Designing a minibinder for an alkyl sulfatase C-terminal domain-containing protein

A tyrosine, able both to pack with its ring and to hydrogen bond with its hydroxyl, stands on a helix at the heart of this site. It belongs to our target, an alkyl sulfatase C-terminal domain-containing protein from Pseudomonadota, shown here in what may be a single domain.

Target sequence: MREGVKKLPTPNTASPDTVRAMSLDLFFDYLGVRLNAEKVGDAHIVLNFDFGADGKYLVELENGVLNNTKDKQAYEADATITLTRADLNSIALGETKLDQAVSDGKVKVAGDNAKLGQLVSMLDSFDFWFNIVTP

Starting binder, 64 residues in two helices: SMERTLELAKIALKGFKRLVEKFYEEAGEKNPKAYKDLVRQYEEFLKGYEEFKKEVEEEKRKKQ

The two are predicted to dock like this:
């Protein structure tokens, strides 16, 4: 009993070793791969990421595609997200909840926090992606 | 639409292949298990993409 088009398969989650071994530009490329094509709609999101000594990245969602640019920030970005690579890893691996990291001051958001939340909601289950210790 | 979803999936597939290649160049020898896992994920995505593409083409033919 089938009705309509089957769901597009999604990749399984990356291991902790894989996440920790990625450069930041590869990590953002990987997020682009994990973007759920059925949820993306016409969303337009522009985020600056600032990792301090680990660099700055411009991340843009437009026309269903997530792009990242190293060493760039947009003046008119929806938000600027400041965190360490270590805290990014902890969030990506499900060791720390994003909301808690913001409350604790580990992740600082300047601008429209709702746009960050919107992007996260379009990924194939953020917790599922990053909670890979279960078989 | 199914066609838009397929188009976006094709872009993602091409990006995933490049990601796997870049990971190998940057970190593959030092992280052989992680590389093997990433290749496995890519191969699963490719298989799923081809199955989905087949379904989209079949649905287009049925609508004709």
């Amino acid at each position: 009993m089938r009705e309509g088009v089957k769901k597009l398969p999604t990749p399984n989650t990356a291991s902790p070793d894989t996440v920790r071994a990625m450069s930041l530009d590869l990590f953002f490329d990987y997020l682009g791969v994990r973007l759920n094509a059925e949820k993306v709609g016409d969303a337009h999101i522009v985020l600056n990421f600032d990792f301090g000594a680990d660099g700055k990245y411009l991340v843009e969602l437009e026309n269903g595609v997530l792009n990242n640019t190293k060493d760039k920030q947009a003046y008119e970005a929806d938000a600027t997200i400041t965190l360490t690579r270590a805290d990014l890893n902890s969030i990506a691996l499900g060791e720390t909840k994003l909301d808690q990291a913001v409350s604790d001051g580990k992740v600082k958001v300047a601008g429209d926090n709702a746009k960050l939340g919107q992007l996260v909601s379009m990924l194939d289950s953020f917790d599922f992606w990053f909670n890979i210790v279960t078989p | 639409s199914m066609e838009r979803t397929l188009e976006l999936a094709k872009i993602a597939l091409k990006g995933f292949k490049r990601l796997v290649e870049k990971f190998y160049e940057e970190a593959g020898e030092k992280n052989p298990k992680a590389y093997k896992d990433l290749v496995r994920q890519y191969e699963e995505f490719l298989k799923g993409y081809e199955e989905f593409k087949k379904e989209v083409e079949e649905e287009k033919r049925k609508k004709q």

All structures and outcomes here are computed, with nothing measured in the laboratory.

The site comprises a helical patch around target Tyr30, a strand from Val65 to Asn67, and several loops, including the stretch from Val5 to Ser15. Each round edits the binder and compares the result with the parent, the best design so far.

Round 1. Problem: Does Met2Trp/Phe16Leu make the binder–target association less stable? Solution: Yes, it is predicted to become less stable, so the parent stays. Both edits lie in helix 1. Binder position 2 makes no lasting contact as either residue. Leu16 still rests against target Val33, as Phe16 does, but may cover that nonpolar surface less fully than a ring. The contacts themselves show no clear cause.

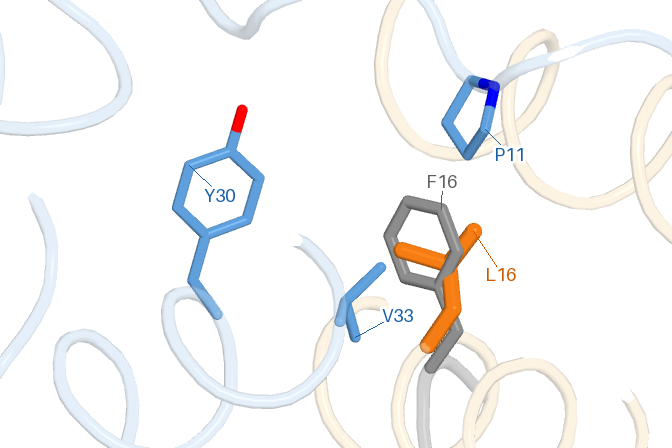
Phe16Leu near target Pro11, Tyr30 and Val33, with the old side chain gray, the new one orange and target residues blue. These views use one predicted model apiece and draw its polar contacts as dashes; the description keeps to bonds found in a majority of the models.

Round 2. Problem: Does Ala9Ile/Gln41Met bind more tightly or more loosely than the parent? Solution: Neither; it is predicted to bind about as well, and is set aside. In helix 1, binder Ile9 reaches target Leu8 and Pro9, where alanine has no firm contact. In helix 2, Met41 trades glutamine's hydrogen bond with target Tyr30 for packing along Asn12, Thr13 and Ala14. The added packing may simply offset the lost bond.

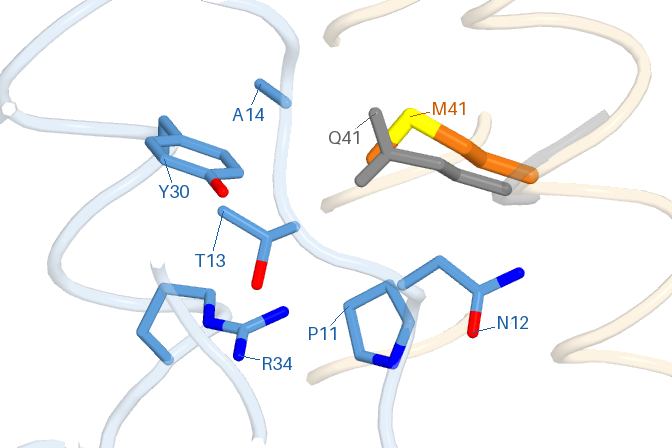
Gln41Met with target Pro11 to Ala14, Tyr30 and Arg34.

Round 3. Problem: What is the binding outcome of Arg4Phe/Phe52Asn? Solution: A predicted reduction, so we keep the parent. Binder Arg4, early in helix 1, hydrogen bonds to the backbone of target Gly41, which a phenylalanine side chain cannot do. Late in helix 2, the small, polar Asn52 gives up Phe52's packing against target Leu8. The binder shifts and loses contacts with target Gly64 and Val65. Either edit could be responsible.

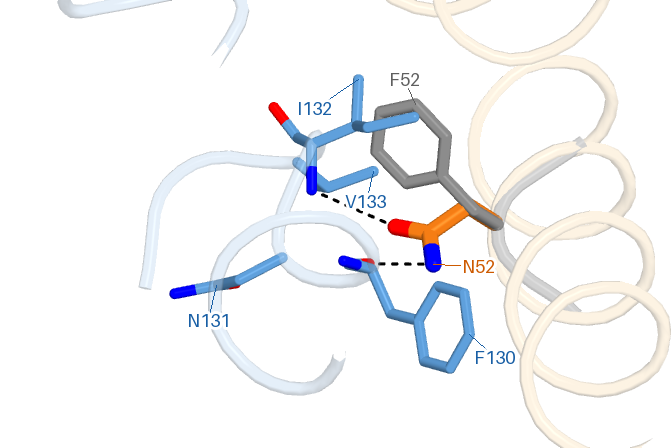
Phe52Asn near target Phe130 to Val133, with the old binder laid onto the new pose.

Round 4. Problem: Would Gln41Asn/Leu46Arg hurt how the binder sticks? Solution: No, it is expected to help, and this becomes the parent. One carbon shorter than glutamine, binder Asn41 leaves target Tyr30, nestles against Pro11 and Asn12, and hydrogen bonds to the Asn12 backbone. Elsewhere on helix 2, Ala34 and Leu38 gain contacts with target Thr18, and Phe45 with Pro9. Binder position 46 has no stable contact before or after, so the short amide is the likelier cause, though it is not tested alone.

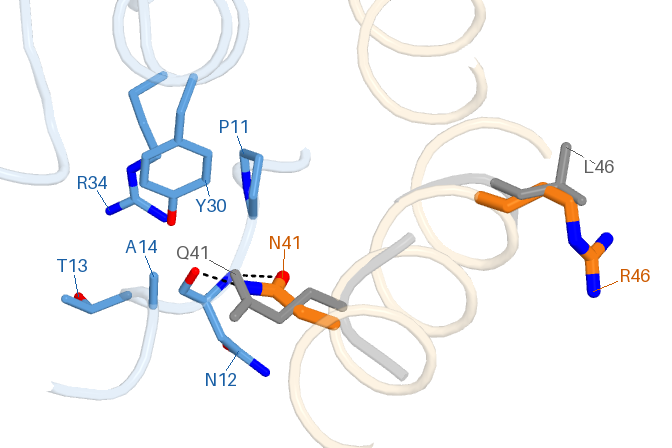
Gln41Asn/Leu46Arg with target Pro11 to Ala14, Tyr30 and Arg34.

Round 5. Problem: Does Arg4Ser/Asn41Lys make the association less stable? Solution: Yes, far less stable in the prediction, and the parent stands. Binder Ser4 loses the bond to target Gly41, presumably for lack of reach. The long, charged Lys41 lies against target Ala14 and forfeits the backbone bond to Asn12. The binder moves, and its Glu44 also lets go of target Asn12. Losing polar anchors on both helices at once may explain the size of the drop.

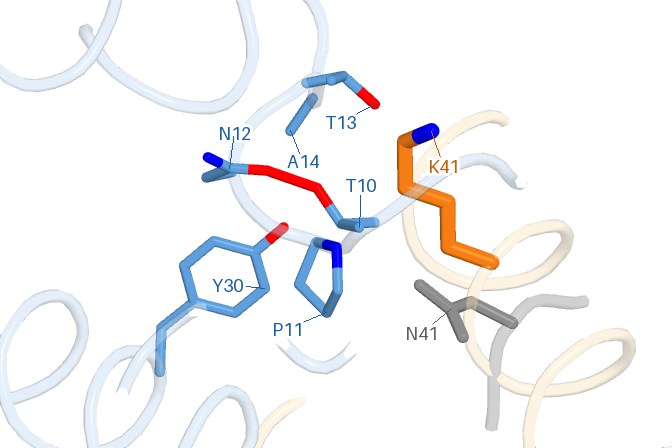
Asn41Lys with target Thr10 to Ala14 and Tyr30.

Round 6. Problem: Does Lys10Arg/Lys54Arg tighten or loosen binding? Solution: Neither, by the prediction, so the parent is unchanged. These binder positions, one on each helix, have no consistent target partner as lysine or arginine. Both edits preserve positive charge, and the interface probably has little to notice.

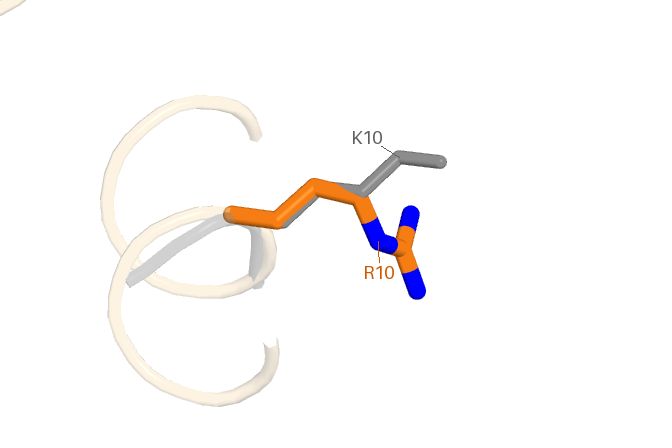
Lys10Arg, with no target residue close enough to be drawn.

Round 7. Problem: What does Ala9Thr/Gly15Arg do to binding? Solution: It brings a predicted improvement, and both edits carry forward. Binder Gly15, in helix 1, only grazes target Val33. Arg15 extends to the target strand and hydrogen bonds with the Leu66 backbone and Asn67, a job suited to its long chain and donor-rich tip. Binder Thr9, like the alanine it replaces, only brushes the target. Arginine therefore seems the main contributor, and the gain comes despite binder Lys22 losing a salt bridge with target Asp29.

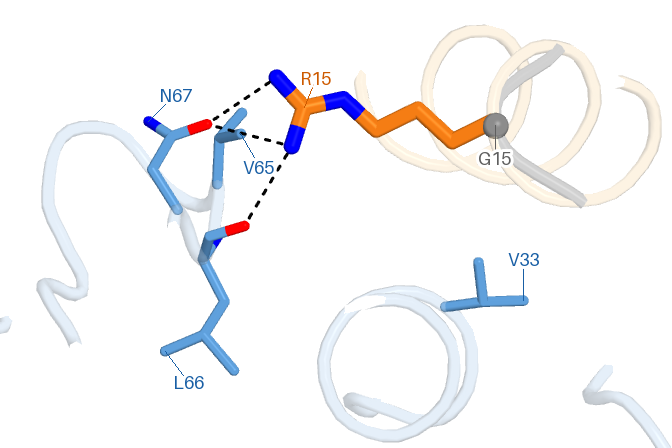
Gly15Arg with target Val33, Val65, Leu66 and Asn67.

Round 8. Problem: Would Phe45Met/Glu55Ala hurt binding? Solution: No, the prediction shows no real effect, and we retain the parent. In helix 2, binder Met45 keeps phenylalanine's packing on target Pro9, Thr10 and Pro11 and also reaches Val33. A flexible hydrophobic chain apparently serves here much as a ring does. Binder Ala55 drops glutamate's contact with target Val5 at no evident net cost.

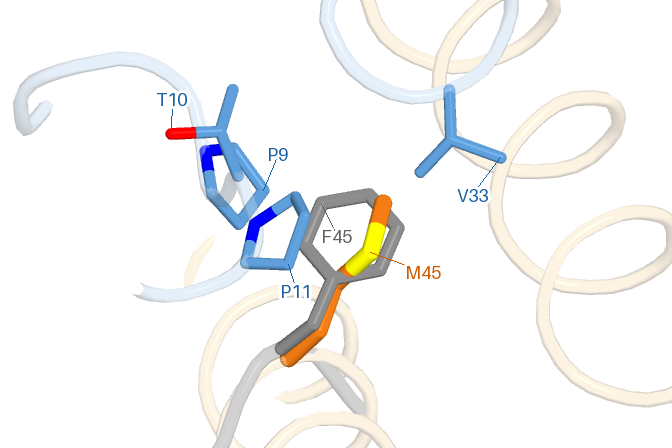
Phe45Met with target Pro9, Thr10, Pro11 and Val33.

Round 9. Problem: Does Leu19Arg/Lys22Leu destabilize the association? Solution: Yes, severely, according to the prediction, so the parent remains. In the parent's helix 1, Leu19 lies against target Asp29 and Tyr30, and Lys22 against Leu26. The variant cannot be placed reliably, so its contacts are unknown. A bulky, charged arginine may fit poorly where leucine packs, while Leu22 removes a positive charge near target aspartates.

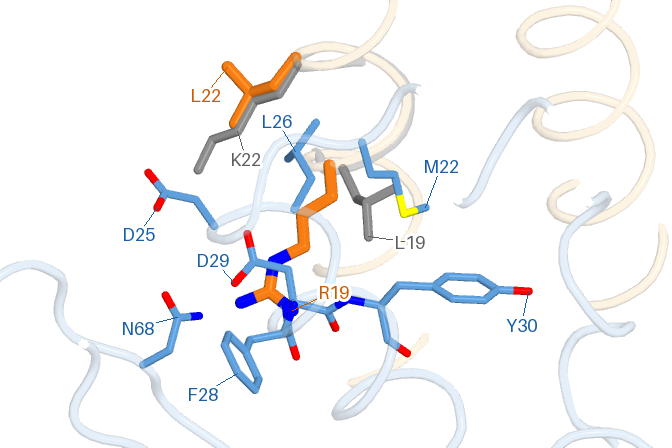
Leu19Arg/Lys22Leu laid onto the parent's pose, near target Asp25, Leu26, Asp29 and Tyr30.

Round 10. Problem: Does Arg4Glu/Asp37Lys bind more tightly or more loosely? Solution: Much more loosely, as modelled, and it is discarded. Binder Glu4 cannot donate arginine's hydrogen bond to target Gly41, and it brings negative charge near target Asp42. In helix 2, Lys37 forms a salt bridge with target Asp17, whereas Asp37 only skims Ser15. Yet binder Ile11 and Arg15 lose their contacts with target Val65 and Asn67. Every replacement of Arg4 has fared worse, which suggests it anchors helix 1, although each comes with another edit.

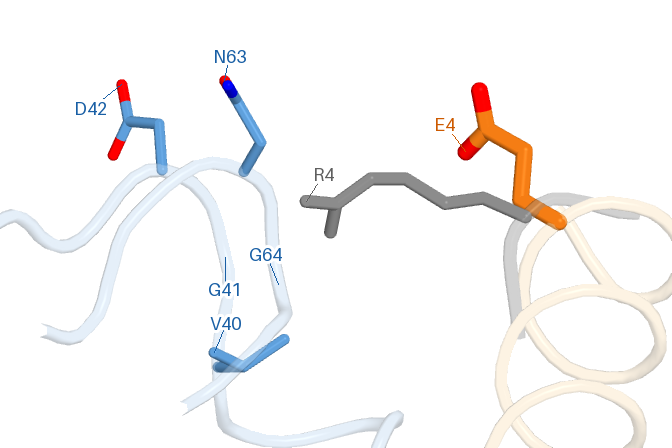
Arg4Glu with target Val40, Gly41, Asp42, Asn63 and Gly64.

Round 11. Problem: What is the binding outcome of Thr5Phe/Ile11Lys? Solution: A computed reduction, leaving the parent in place. In helix 1, Phe5 keeps threonine's contact with target Glu38 and adds Ala37. Lys11, however, loses isoleucine's hydrophobic contact with target Val65, and binder Arg15 exchanges target Asn67 for Asp29 and Val33. A weaker hold on the strand plausibly outweighs the ring's extra packing.

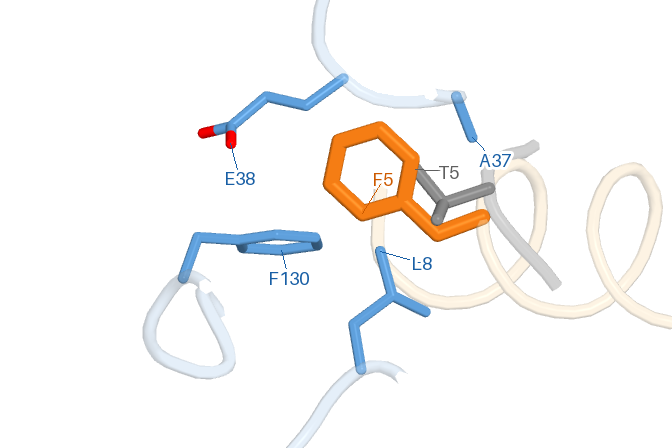
Thr5Phe with target Leu8, Ala37, Glu38 and Phe130.

Round 12. Problem: Would Thr9Trp/Glu26Leu hurt how the binder sticks? Solution: Yes, it is predicted to hurt badly, so neither edit is kept. Binder Trp9 reaches target Ile132, but binder Thr5 and Phe45 lose contacts with target Glu38 and Pro9. The large ring may crowd a spot that accepts alanine, threonine or isoleucine. Late in helix 1, Leu26 cannot make glutamate's hydrogen bond to target Ser23 and scarcely meets target Leu26. Both edits may contribute.

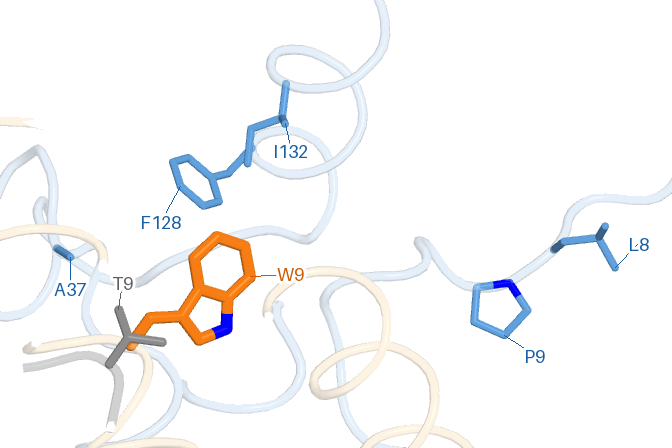
Thr9Trp with target Leu8, Pro9, Ala37, Phe128 and Ile132.

Round 13. Problem: Does Lys22Arg/Glu26Lys make the association less stable? Solution: No, predicted stability is about the same, and the parent stays. Binder Arg22 keeps lysine's packing on target Leu26 and forms salt bridges with Asp25 and Asp29. Binder Lys26 preserves the hydrogen bond to target Ser23 and also pairs with Asp25, but no longer packs against Leu26. The charges complement this acidic patch, yet exposed salt bridges often add little because water competes for them.

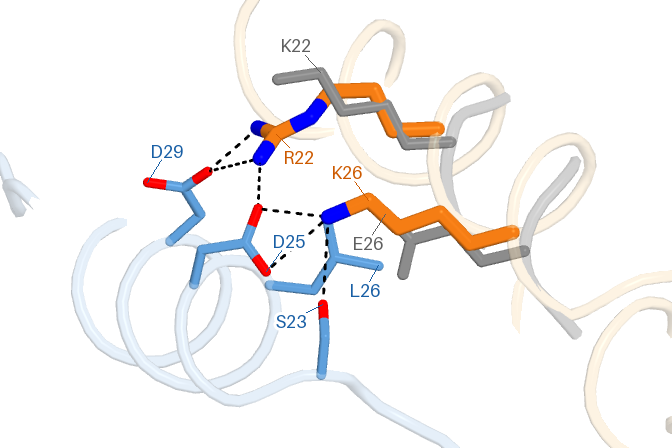
Lys22Arg/Glu26Lys with target Ser23, Asp25, Leu26 and Asp29.

Round 14. Problem: Does Ala12Ile/Lys60Leu bind more tightly or more loosely than the parent? Solution: More tightly, by the prediction, and it becomes the parent. In helix 1, Ala12 is hardly in contact with target Val33, whereas the larger, branched Ile12 sits firmly against it. Binder Leu19 shifts from target Asp29 to Leu26, and Lys22 regains its salt bridge with Asp29. Binder position 60, late in helix 2, has no lasting contact either way, so better hydrophobic filling at position 12 is the likelier explanation.

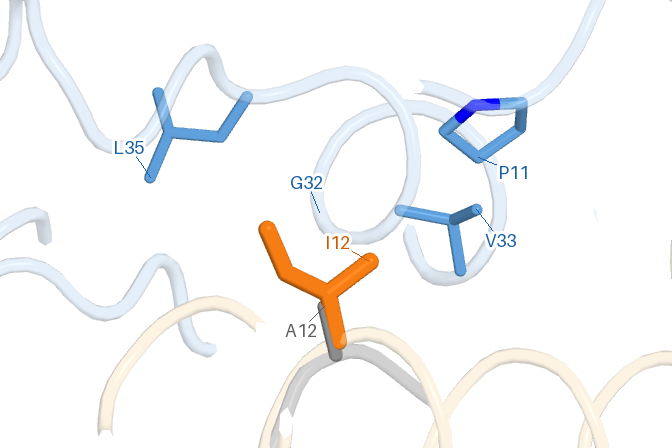
Ala12Ile with target Pro11, Gly32, Val33 and Leu35.

Round 15. Problem: What does Ile12Arg/Asn41Glu do to binding? Solution: It gives a predicted reduction, so we keep the parent. Binder Arg12 hydrogen bonds to the backbones of target Val33 and Leu35 and pairs with Asp124. Binder Glu41 hydrogen bonds to target Tyr30 and pairs with Arg34. These gains replace isoleucine's packing on target Val33 and asparagine's bond to Asn12. Stripping water from charged groups may cost more than the new bonds repay.

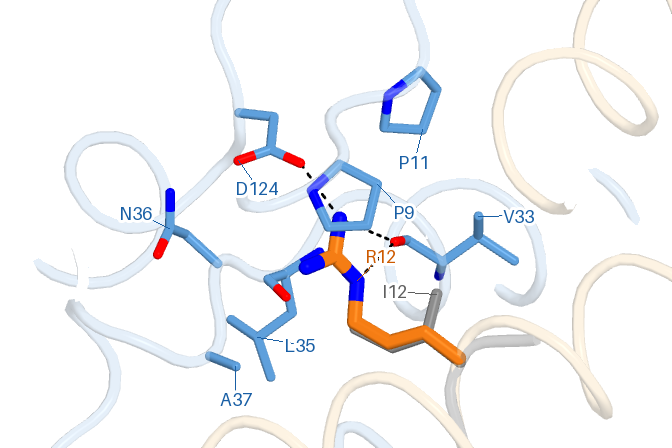
Ile12Arg with target Val33, Leu35 and Asp124 among its neighbors.

Round 16. Problem: Would Asn31Ala/Glu44Lys hurt binding? Solution: Yes, it is expected to hurt, and the parent is retained. Position 31, in the binder's connecting loop, only brushes target Ala21 as either residue. In helix 2, Glu44 hydrogen bonds to target Asn12, which Lys44 merely grazes. That lost bond is the visible explanation, though alanine might also alter the loop's shape.

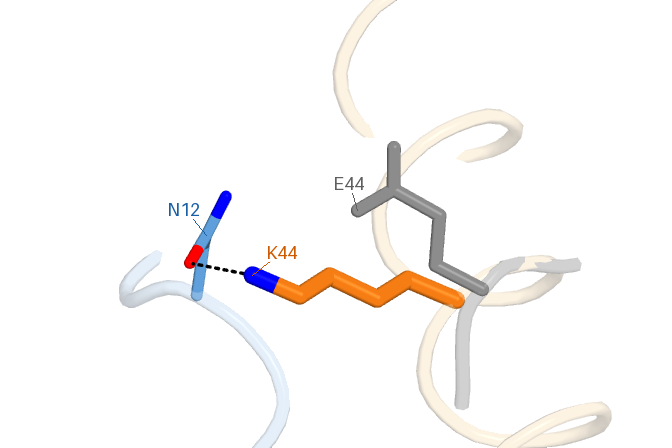
Glu44Lys beside target Asn12.

Round 17. Problem: Does Leu19Ile/Phe23Tyr make the association less stable? Solution: Yes, in the prediction it does, and the parent stands. In helix 1, Ile19 keeps leucine's contacts with target Leu26 and Tyr30 and adds Asp29 and Val33. Tyr23 retains phenylalanine's packing on target Thr18, Ala21, Met22 and Leu26, and hydrogen bonds to the Thr18 backbone. Elsewhere, binder Ile11 leaves target Val65, and binder Glu26 leaves target Leu26. Earlier branching or the added hydroxyl may nudge the helix, but the contacts do not settle the cause.

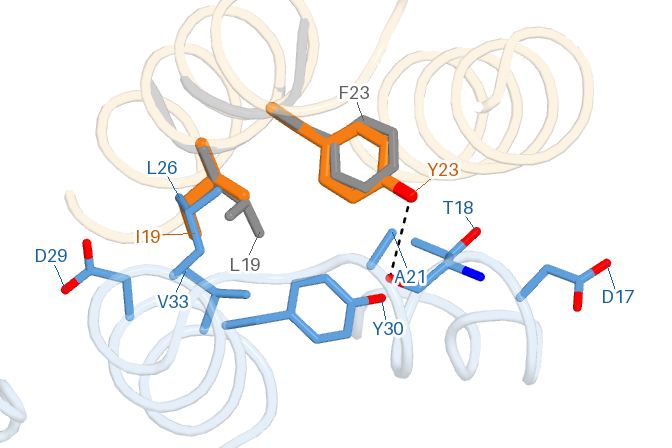
Leu19Ile/Phe23Tyr with target Thr18, Ala21, Leu26, Asp29, Tyr30 and Val33.

The best design is the round 14 variant, carrying Ala9Thr/Ala12Ile/Gly15Arg/Gln41Asn/Leu46Arg/Lys60Leu. It is predicted to bind far better than the starting binder, with a confidently modelled interface.

Final sequence: SMERTLELTKIILKRFKRLVEKFYEEAGEKNPKAYKDLVRNYEEFRKGYEEFKKEVEEELRKKQ

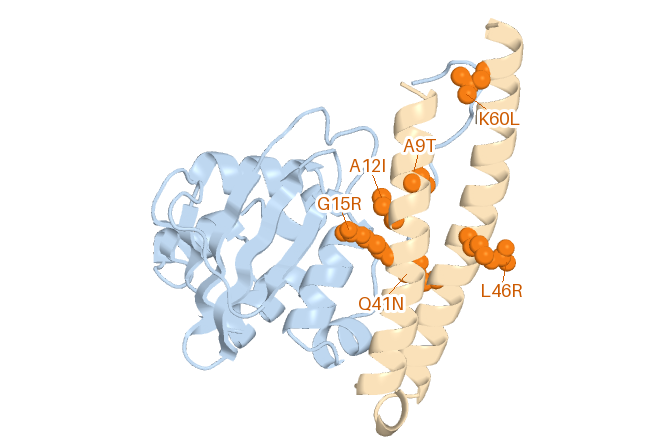
The final complex, with the target pale blue, the binder pale orange and side chains that differ from the start as orange spheres.

What does this target want from a binder? Since the edits come in pairs, preferences at single positions are inferences. On helix 1, the predictions favor a hydrophobic face: Ile11 against target Val65, Ile12 and Phe16 against Val33, Leu19 against Leu26 and Tyr30, and Phe23 against the patch around Ala21. They favor long hydrogen bond donors beside it, with Arg4 reaching the backbone of target Gly41 and Arg15 reaching Leu66 and Asn67. Binder position 22 suits lysine or arginine, and position 26 a polar chain that reaches target Ser23.

On helix 2, the predictions favor a short amide at position 41 and glutamate at 44, both bonding to target Asn12. They also favor phenylalanine or methionine at 45 and phenylalanine at 52, covering the target's proline-rich loop.

The predictions argue against replacing binder Arg4, putting charges at positions 11, 12, 19 or 41, and placing a very large ring at 9. Extra salt bridges alone bring no evident reward. The favored designs fill nonpolar gaps and reach the target's backbone while keeping existing anchors in place.